Engineer: The target is an anti-sigma factor antagonist from a Planctomycetota bacterium.

Target sequence: MAELFRTQPVEGSHERYELSLSGRIYADSAPALKEHLIGLADKGLKQLLVDGSELEQIDSSGLNVFVHLLKKIRPEGGKIVFYGLNDNIRRVFSITKLETVMGVEADRAAAAGSLGS

Starting minibinder: PPALREAVRKFMDFLERWLAAPEEETSAEDYRLVNRLNRRAFEALDRYRAEEAEAYRRNGRPPQ

This is the structural model for those sequences.
């Protein structure tokens, strides 16, 4: 079975996680991703670093997962930052203006830096 | 395109207010609204991209 997403804590932190996405995140996979990430937020996730380097496509159902997560973590100073997005997906973030509420950076180092040390 | 700009404007106007609002001032209906506004913005984007691809095929111009 193809793995569409995987999460790992960053260097033992319970507040910062890295999410790796692959393939296509649509309505059929979005509920499972949402349940997983909201569960992490309930356990203290505040910062999400999203590796999109293997992400091929995402639609509004997939994007709403991150919008809902952001609503939940923003009161605690939480942030979501994507990196490695292909041109197609970067254009989606730019045109929809989602890059104004979530970070979009070129690589992991820039994304991690934007979350704050 | 005007339809895309309008859909994005409606989505972002609500999203920014919703993200800034305290949790006790938000509802399940707000979650449904943000989902709907995002979907409409995404649908307008998909339509725009399809029109660009068709124009490219017809006129030989690359998408912008």
């Amino acid at each position: 079975m193809a793995e569409l997403f995987r999460t790992q804590p960053v260097e033992g932190s319970h507040e910062r996680y890295e999410l790796s996405l692959s393939g296509r995140i649509y309505a059929d996979s979005a509920p499972a991703l949402k349940e997983h990430l909201i569960g992490l937020a309930d356990k203290g996730l505040k910062q999400l670093l999203v590796d999109g380097s293997e992400l091929e496509q995402i639609d509004s159902s997939g994007l709403n997962v991150f919008v809902h997560l952001l609503k939940k973590i923003r009161p605690e100073g939480g942030k979501i930052v994507f990196y490695g997005l292909n041109d197609n997906i970067r254009r989606v973030f730019s045109i929809t203006k989602l890059e104004t509420v979530m970070g979009v950076e070129a690589d992991r180092a820039a994304a991690a830096g934007s979350l704050g040390s | 395109p005007p339809a895309l700009r309008e859909a994005v404007r409606k989505f972002m106007d609500f999203l920014e207010r919703w993200l800034a609002a305290p949790e006790e001032e938000t509802s399940a209906e707000d979650y449904r609204l943000v989902n709907r506004l995002n979907r409409r913005a995404f649908e307008a984007l998909d339509r725009y991209r399809a029109e660009e691809a068709e124009a490219y095929r017809r006129n030989g111009r690359p998408p912008q």

Analyst: All structures and effects on binding here are computed by a model, not measured.

Engineer: The first mutant is F42N/R49Y. In the binder's second helix, Phe42 rests against target Asp59, Ser60, Leu63 and Val92, while Arg49 grazes Asn88 and Val92. What happens?

Analyst: It ranks about the same, so the starting design remains the baseline. Asn42 keeps only Ser60, Tyr49 brushes target Arg91 and Ile95, and binder Asn38 loses a hydrogen bond to the Ser60 backbone. The contacts don't explain why these losses cost so little.

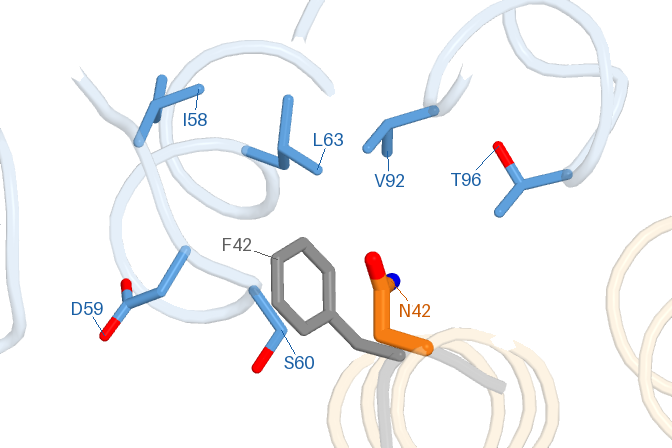
F42N beside target Asp59, Ser60, Leu63 and Val92, with the old side chain gray, the new one orange and target residues blue. Dashes in these pictures mark polar contacts in a single prediction; the text follows the consensus of the predictions, so the two can differ.

Engineer: What about F42M alone, replacing that same ring?

Analyst: It ranks better and becomes the baseline. Met42 keeps all the ring's partners, and binder Asn38 now also rests against target Ser60. A flexible, nonpolar chain probably fits this partly hydrophobic patch more easily than a rigid ring.

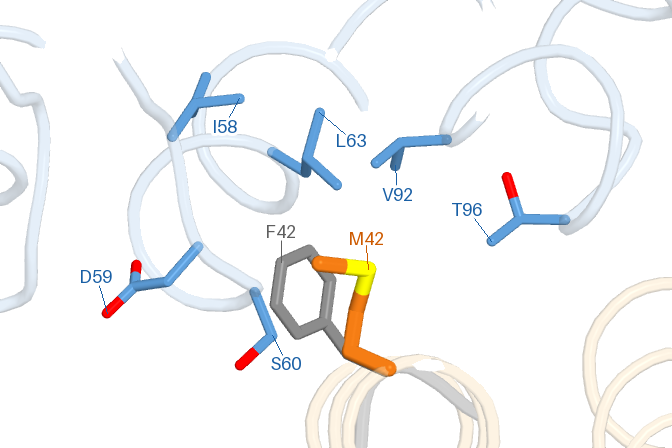
F42M among target Asp59, Ser60, Leu63 and Val92.

Engineer: And L19Y/M42L? Leu19, in the binder's first helix, meets target Leu70, Lys71, Arg74 and Val101, and Met42 covers the patch around Leu63.

Analyst: The mutant is far less likely to bind, by the model, which cannot place it reliably. Burying a tyrosine hydroxyl could be costly, or branched leucine could fit poorly at 42, but the two can't be separated.

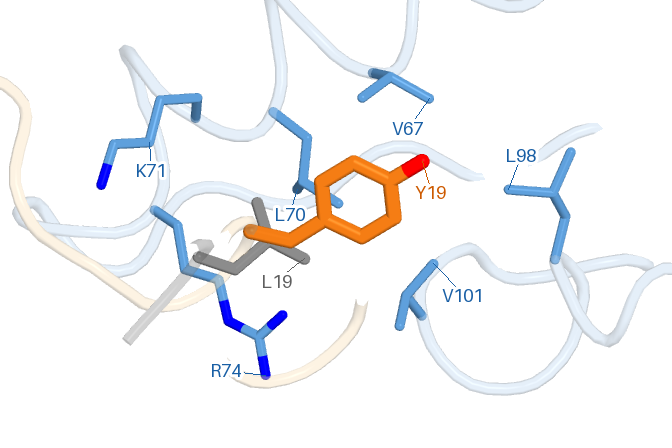
L19Y laid onto the baseline pose, near target Leu70, Lys71, Arg74 and Val101.

Engineer: In F11I/A21P, binder Phe11 starts against target Leu98, and loop residue Ala21 has a backbone hydrogen bond to target Lys71. How does it fare?

Analyst: It ranks far worse, with no trustworthy bound structure. Isoleucine may lack the ring's reach, and proline could distort the loop that holds Lys71.

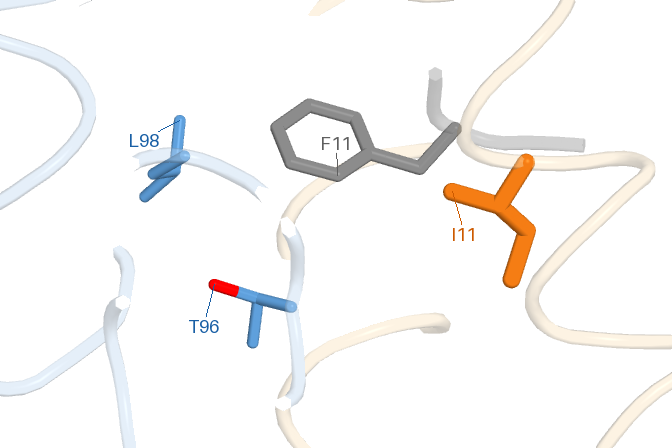
F11I laid onto the baseline pose, near target Thr96 and Leu98.

Engineer: What does Y31H do? Binder Tyr31, in the second helix, leans on target His68.

Analyst: The ranking hardly moves, and Tyr31 stays. His31 still meets His68, so a smaller ring seems sufficient.

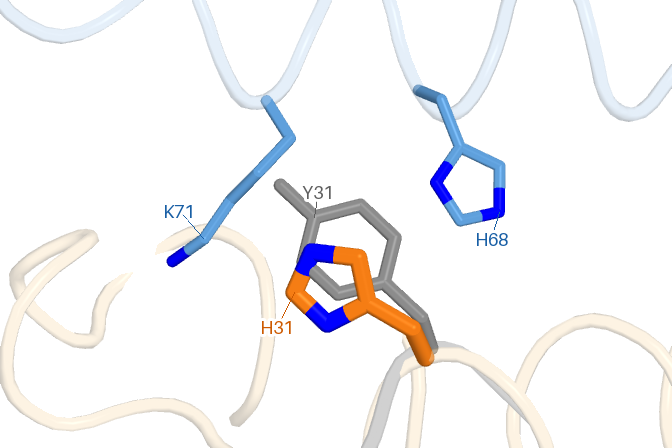
Y31H beside target His68 and Lys71.

Engineer: And L15W/P22Y? Binder Leu15, in the first helix, lightly contacts target Val67, Leu98 and Val101, and loop residue Pro22 grazes Lys71.

Analyst: Predicted binding is far weaker, and no dependable pose emerges. Tryptophan may be too bulky for that hydrophobic space, though losing the proline could also unsettle the loop.

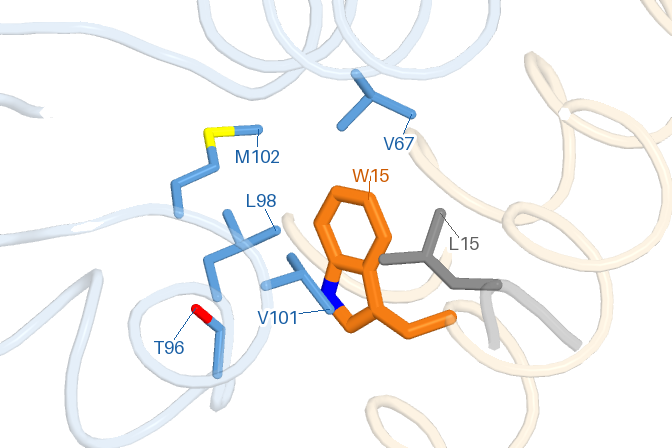
L15W laid onto the baseline pose, near target Val67, Leu98 and Val101.

Engineer: Consider P1N/W18F. Binder Pro1 has no lasting target contact. Trp18, in the first helix, lies against target Val67, His68 and Lys71, and its backbone hydrogen-bonds to Lys71.

Analyst: This mutant is predicted to bind more tightly, and both substitutions enter the baseline. Phe18 gives up His68 but keeps the rest, and binder Thr26 gains a hydrogen bond to Lys71. The smaller ring may let that lysine settle against the loop. Asn1 makes no steady contact, which points toward W18F without isolating it.

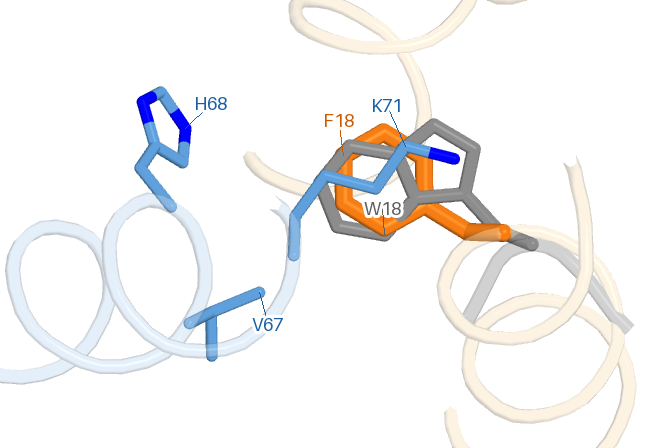
W18F beside target Val67, His68 and Lys71.

Engineer: How about M12H? Binder Met12, in the first helix, touches target Lys97.

Analyst: It ranks level with the baseline, so Met12 stays. His12 keeps Lys97 and hydrogen-bonds to target Thr100. Elsewhere, binder Val8 gains Ile95, Leu15 gains Val67, and Arg49 bonds to the Asn88 backbone. The contacts don't show why these additions bring no benefit.

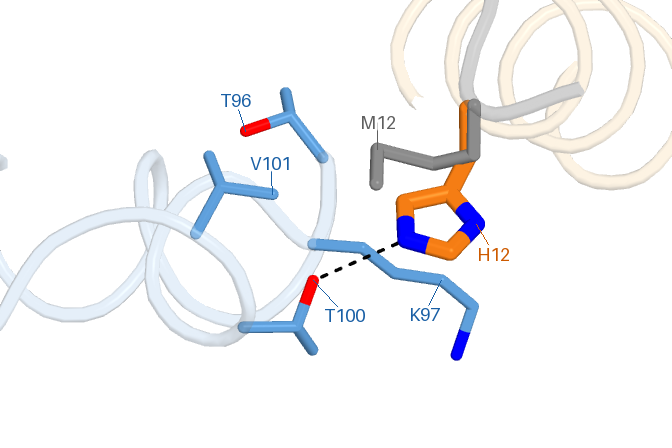
M12H near target Lys97 and Thr100.

Engineer: What of N35K/Q64D? Binder Asn35, in the second helix, hydrogen-bonds to target Asn64 and His68, while the binder's terminal Gln64 skims target Arg91.

Analyst: There is no real change in rank, and neither is kept. Lys35 lies against Asn64 without those hydrogen bonds, and binder Asp64 has no steady partner. The bonds seem dispensable here, perhaps because water competes for them.

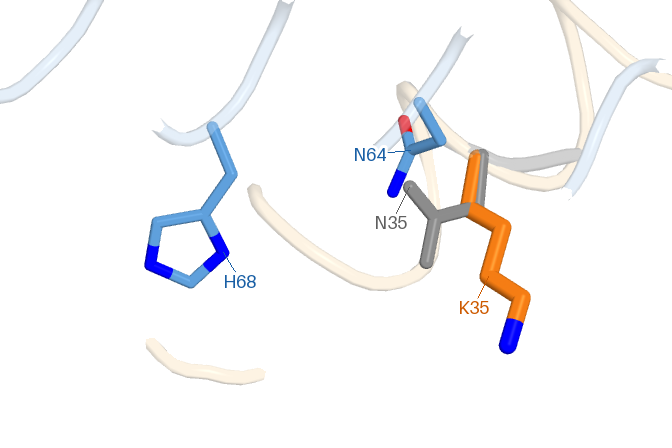
N35K beside target Asn64 and His68.

Engineer: And F11T/R49Y? Binder Phe11 contacts target Leu98. Arg49 now hydrogen-bonds to target Asn88 and sits near the similarly charged Arg91.

Analyst: It ranks worse. Tyr49 lies against Arg91, but Thr11 has no lasting target contact, and binder Asn38 loses its packing with Ser60 and Asn64. R49Y appeared earlier in a neutral pair, so I suspect the small, polar threonine leaving Leu98 uncovered.

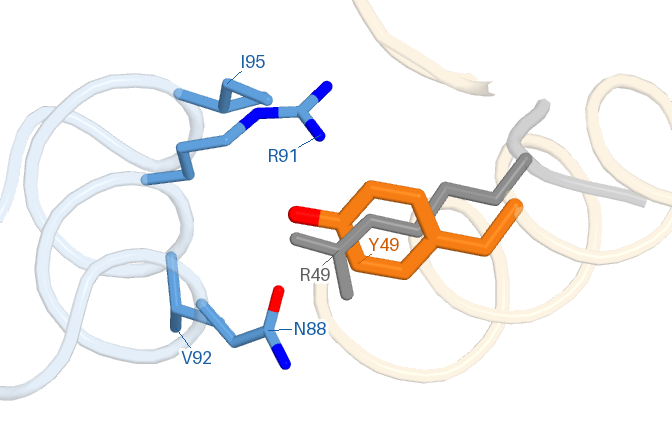
R49Y near target Asn88, Arg91, Val92 and Ile95.

Engineer: What about R39M? Binder Arg39, in the second helix, only grazes target Ser60.

Analyst: Predicted binding is essentially unchanged, so Arg39 stays. Met39 grazes Ser60 too, suggesting that the charge matters little at this edge.

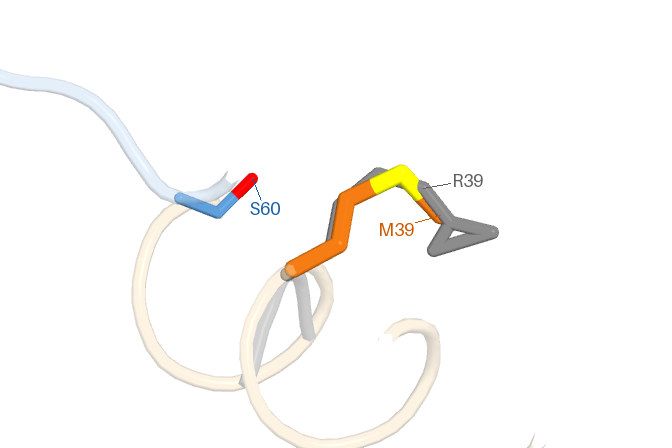
R39M beside target Ser60.

Engineer: Take L4K/F11L. Along the binder's first helix, Leu4 contacts target Ile95 and Phe11 contacts Leu98.

Analyst: The model makes it far less likely to bind. Lys4 has no steady partner, and Leu11 meets Lys97 instead of Leu98. Binder Glu16 gains a salt bridge to target Arg74, but Val8 loses Thr96 and Asn35 its bond to His68. The helix probably shifts as its hydrophobic anchors weaken.

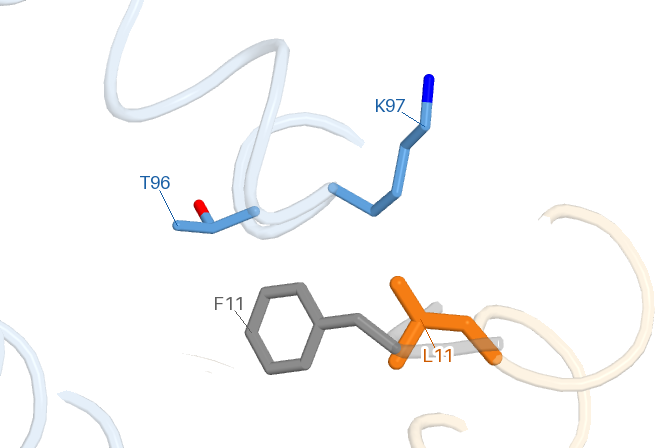
F11L near target Thr96 and Lys97, with the old binder laid onto the new pose.

Engineer: And L15Q/E23P? Binder Leu15 touches target Val101, and loop residue Glu23 brushes Lys71 and Lys72.

Analyst: The model predicts weaker binding. Gln15 still reaches Val101 and Pro23 meets target Pro75, while binder Val34 loses Val67. A polar amide may suit the hydrophobic surface poorly, and removing an acid near the lysines could also hurt.

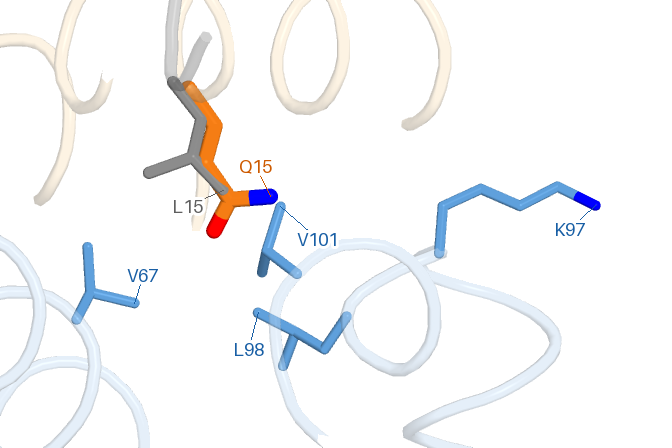
L15Q near target Val67, Leu98 and Val101.

Engineer: How does F11Q/A21G do? It replaces the binder's ring on target Leu98 and the alanine whose backbone holds Lys71.

Analyst: It ranks far worse. Gly21 keeps the backbone bond, while Gln11 trades Leu98 for a hydrogen bond to the target's Thr96 backbone. Binder Asn38 also loses packing with Ser60 and Asn64. A polar bond probably can't replace the ring's burial, though glycine may also loosen the loop.

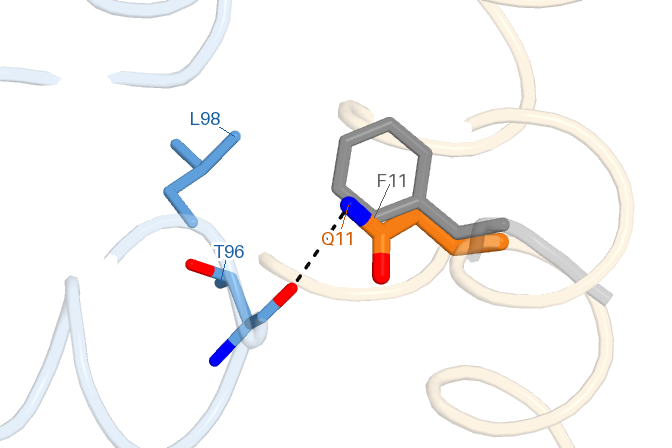
F11Q near target Thr96 and Leu98.

Engineer: And R39L, at the binder arginine that skims target Ser60?

Analyst: It ranks about the same and isn't kept. Leu39 meets Ser60 more fully, but a small polar residue likely offers little hydrophobic surface to bury.

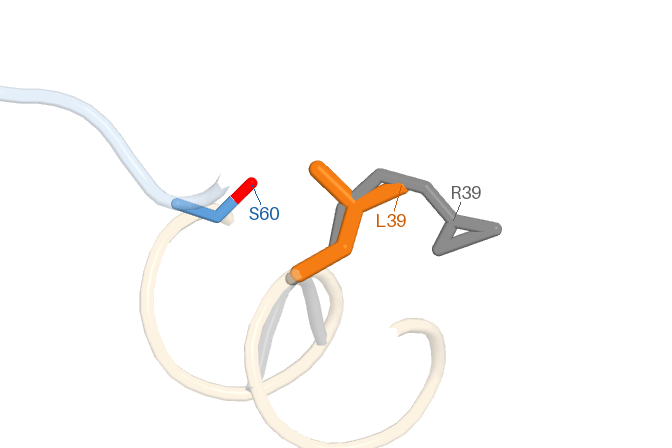
R39L beside target Ser60.

Engineer: What about L4Q/L15M? These binder leucines contact target Ile95 and Val101, respectively.

Analyst: The mutant is predicted to bind far more weakly. Met15 keeps Val101, but Gln4 loses Ile95. As with L4K/F11L, binder Val8 leaves Thr96, Ala41 moves onto it, and Asn35 loses its bond to His68. That repetition suggests Leu4 helps seat the helix, although it is never changed alone.

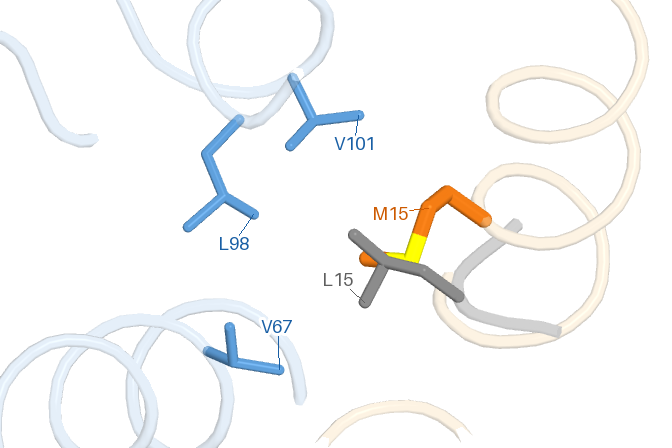
L15M near target Val67, Leu98 and Val101.

Engineer: Consider N35D/N38L, in the binder's second helix. Asn35 hydrogen-bonds to target Asn64 and His68. Asn38 touches Ser60 and Asn64, and hydrogen-bonds to the latter.

Analyst: It is more likely to bind, by the model, and becomes the baseline. Asp35 keeps the His68 bond and still touches Asn64. Leu38 retains Ser60 and Asn64 and adds target Leu63. The hydrogen bonds to Asn64 disappear, as does binder Val8's contact with Lys97. Leucine plausibly extends the hydrophobic patch beside Met42, and aspartate may pair well with histidine, so either could contribute.

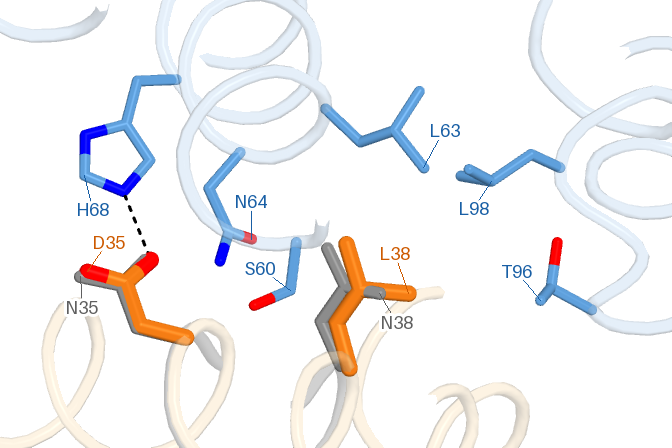
N35D/N38L beside target Ser60, Leu63, Asn64 and His68.

Engineer: And L19F/L45F? Binder Leu19 meets target Leu70, Lys71, Arg74 and Val101, while Leu45, in the second helix, covers Val92 and Ile95.

Analyst: The ranking holds steady, so both leucines stay. The rings keep those partners, with Phe19 adding Val67 and Phe45 adding Arg91, and binder Leu38 reaches Leu98. Both sites seem to accept extra bulk, so ring size alone is unlikely to explain the L19Y/M42L result.

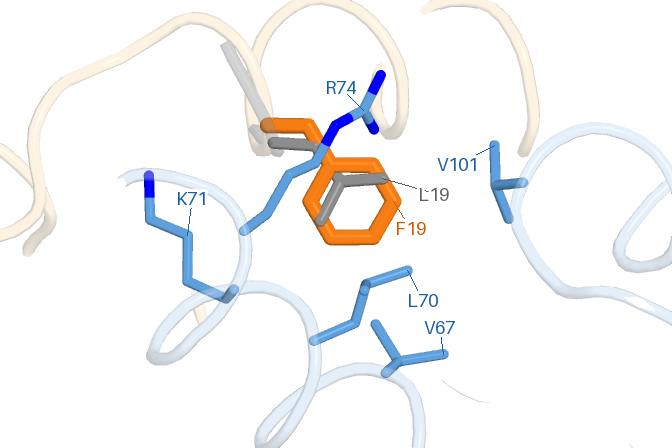
L19F near target Val67, Leu70, Lys71, Arg74 and Val101.

Engineer: What about D35Y/L45I? Binder Asp35 touches target Asn64 and hydrogen-bonds to His68, and Leu45 lies on Val92 and Ile95.

Analyst: It ranks alongside the baseline, and neither substitution is kept. Tyr35 keeps Asn64 but leaves His68 for Ser60 and Ser61, hydrogen-bonding to Ser61. Ile45 holds only Ile95, and binder Arg39 gains Ser60. Gains and losses may cancel.

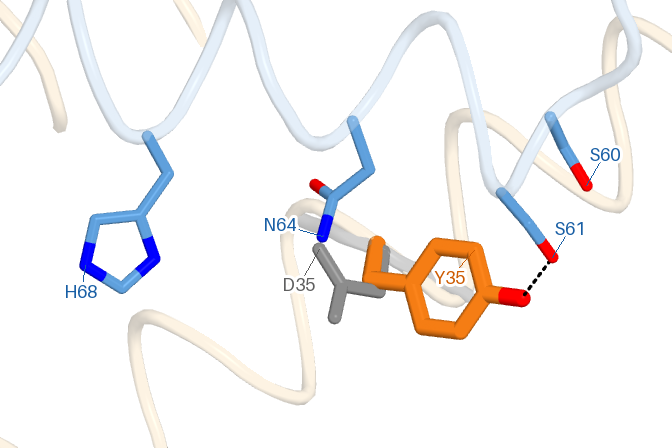
D35Y near target Ser60, Ser61, Asn64 and His68.

Engineer: Which design comes out best overall?

Analyst: The one carrying P1N/W18F/N35D/N38L/F42M. It ranks far better than the start, with a confidently predicted interface.

Final sequence: NPALREAVRKFMDFLERFLAAPEEETSAEDYRLVDRLLRRAMEALDRYRAEEAEAYRRNGRPPQ

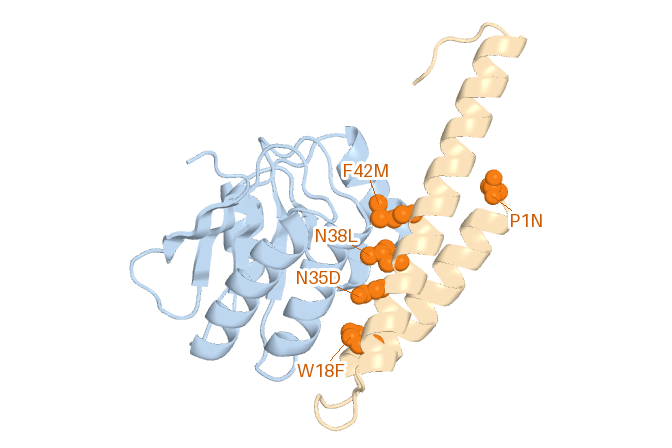
The final complex, with the target pale blue, the binder pale orange and side chains that differ from the start as orange spheres.

Engineer: So what does this target want from a binder?

Analyst: The predictions favor well-fitted hydrophobic side chains on both helices. On the first, binder Leu4, Phe11 and Leu15 cover target Ile95, Leu98 and Val101. Phe18 and a nonpolar residue at 19 meet the region from Val67 to Arg74, while the backbones of 18 and 21, along with Thr26, hydrogen-bond to target Lys71.

On the second helix, they favor Met42, the only gain isolated to a single substitution, and Leu38 together with Asp35, across target Ser60, Leu63, Asn64 and His68. A hydrophobic residue at 45 covers Ile95. Binder positions 12, 31, 35 and 39 tolerate the alternatives tried, and extra contacts alone don't reliably improve the ranking.

The predictions argue against polar residues at binder position 4, against replacing Phe11 or Leu15, and against disturbing the loop from 21 to 23. Every mutant behind those warnings carries paired substitutions, so the blame on any one position remains an inference.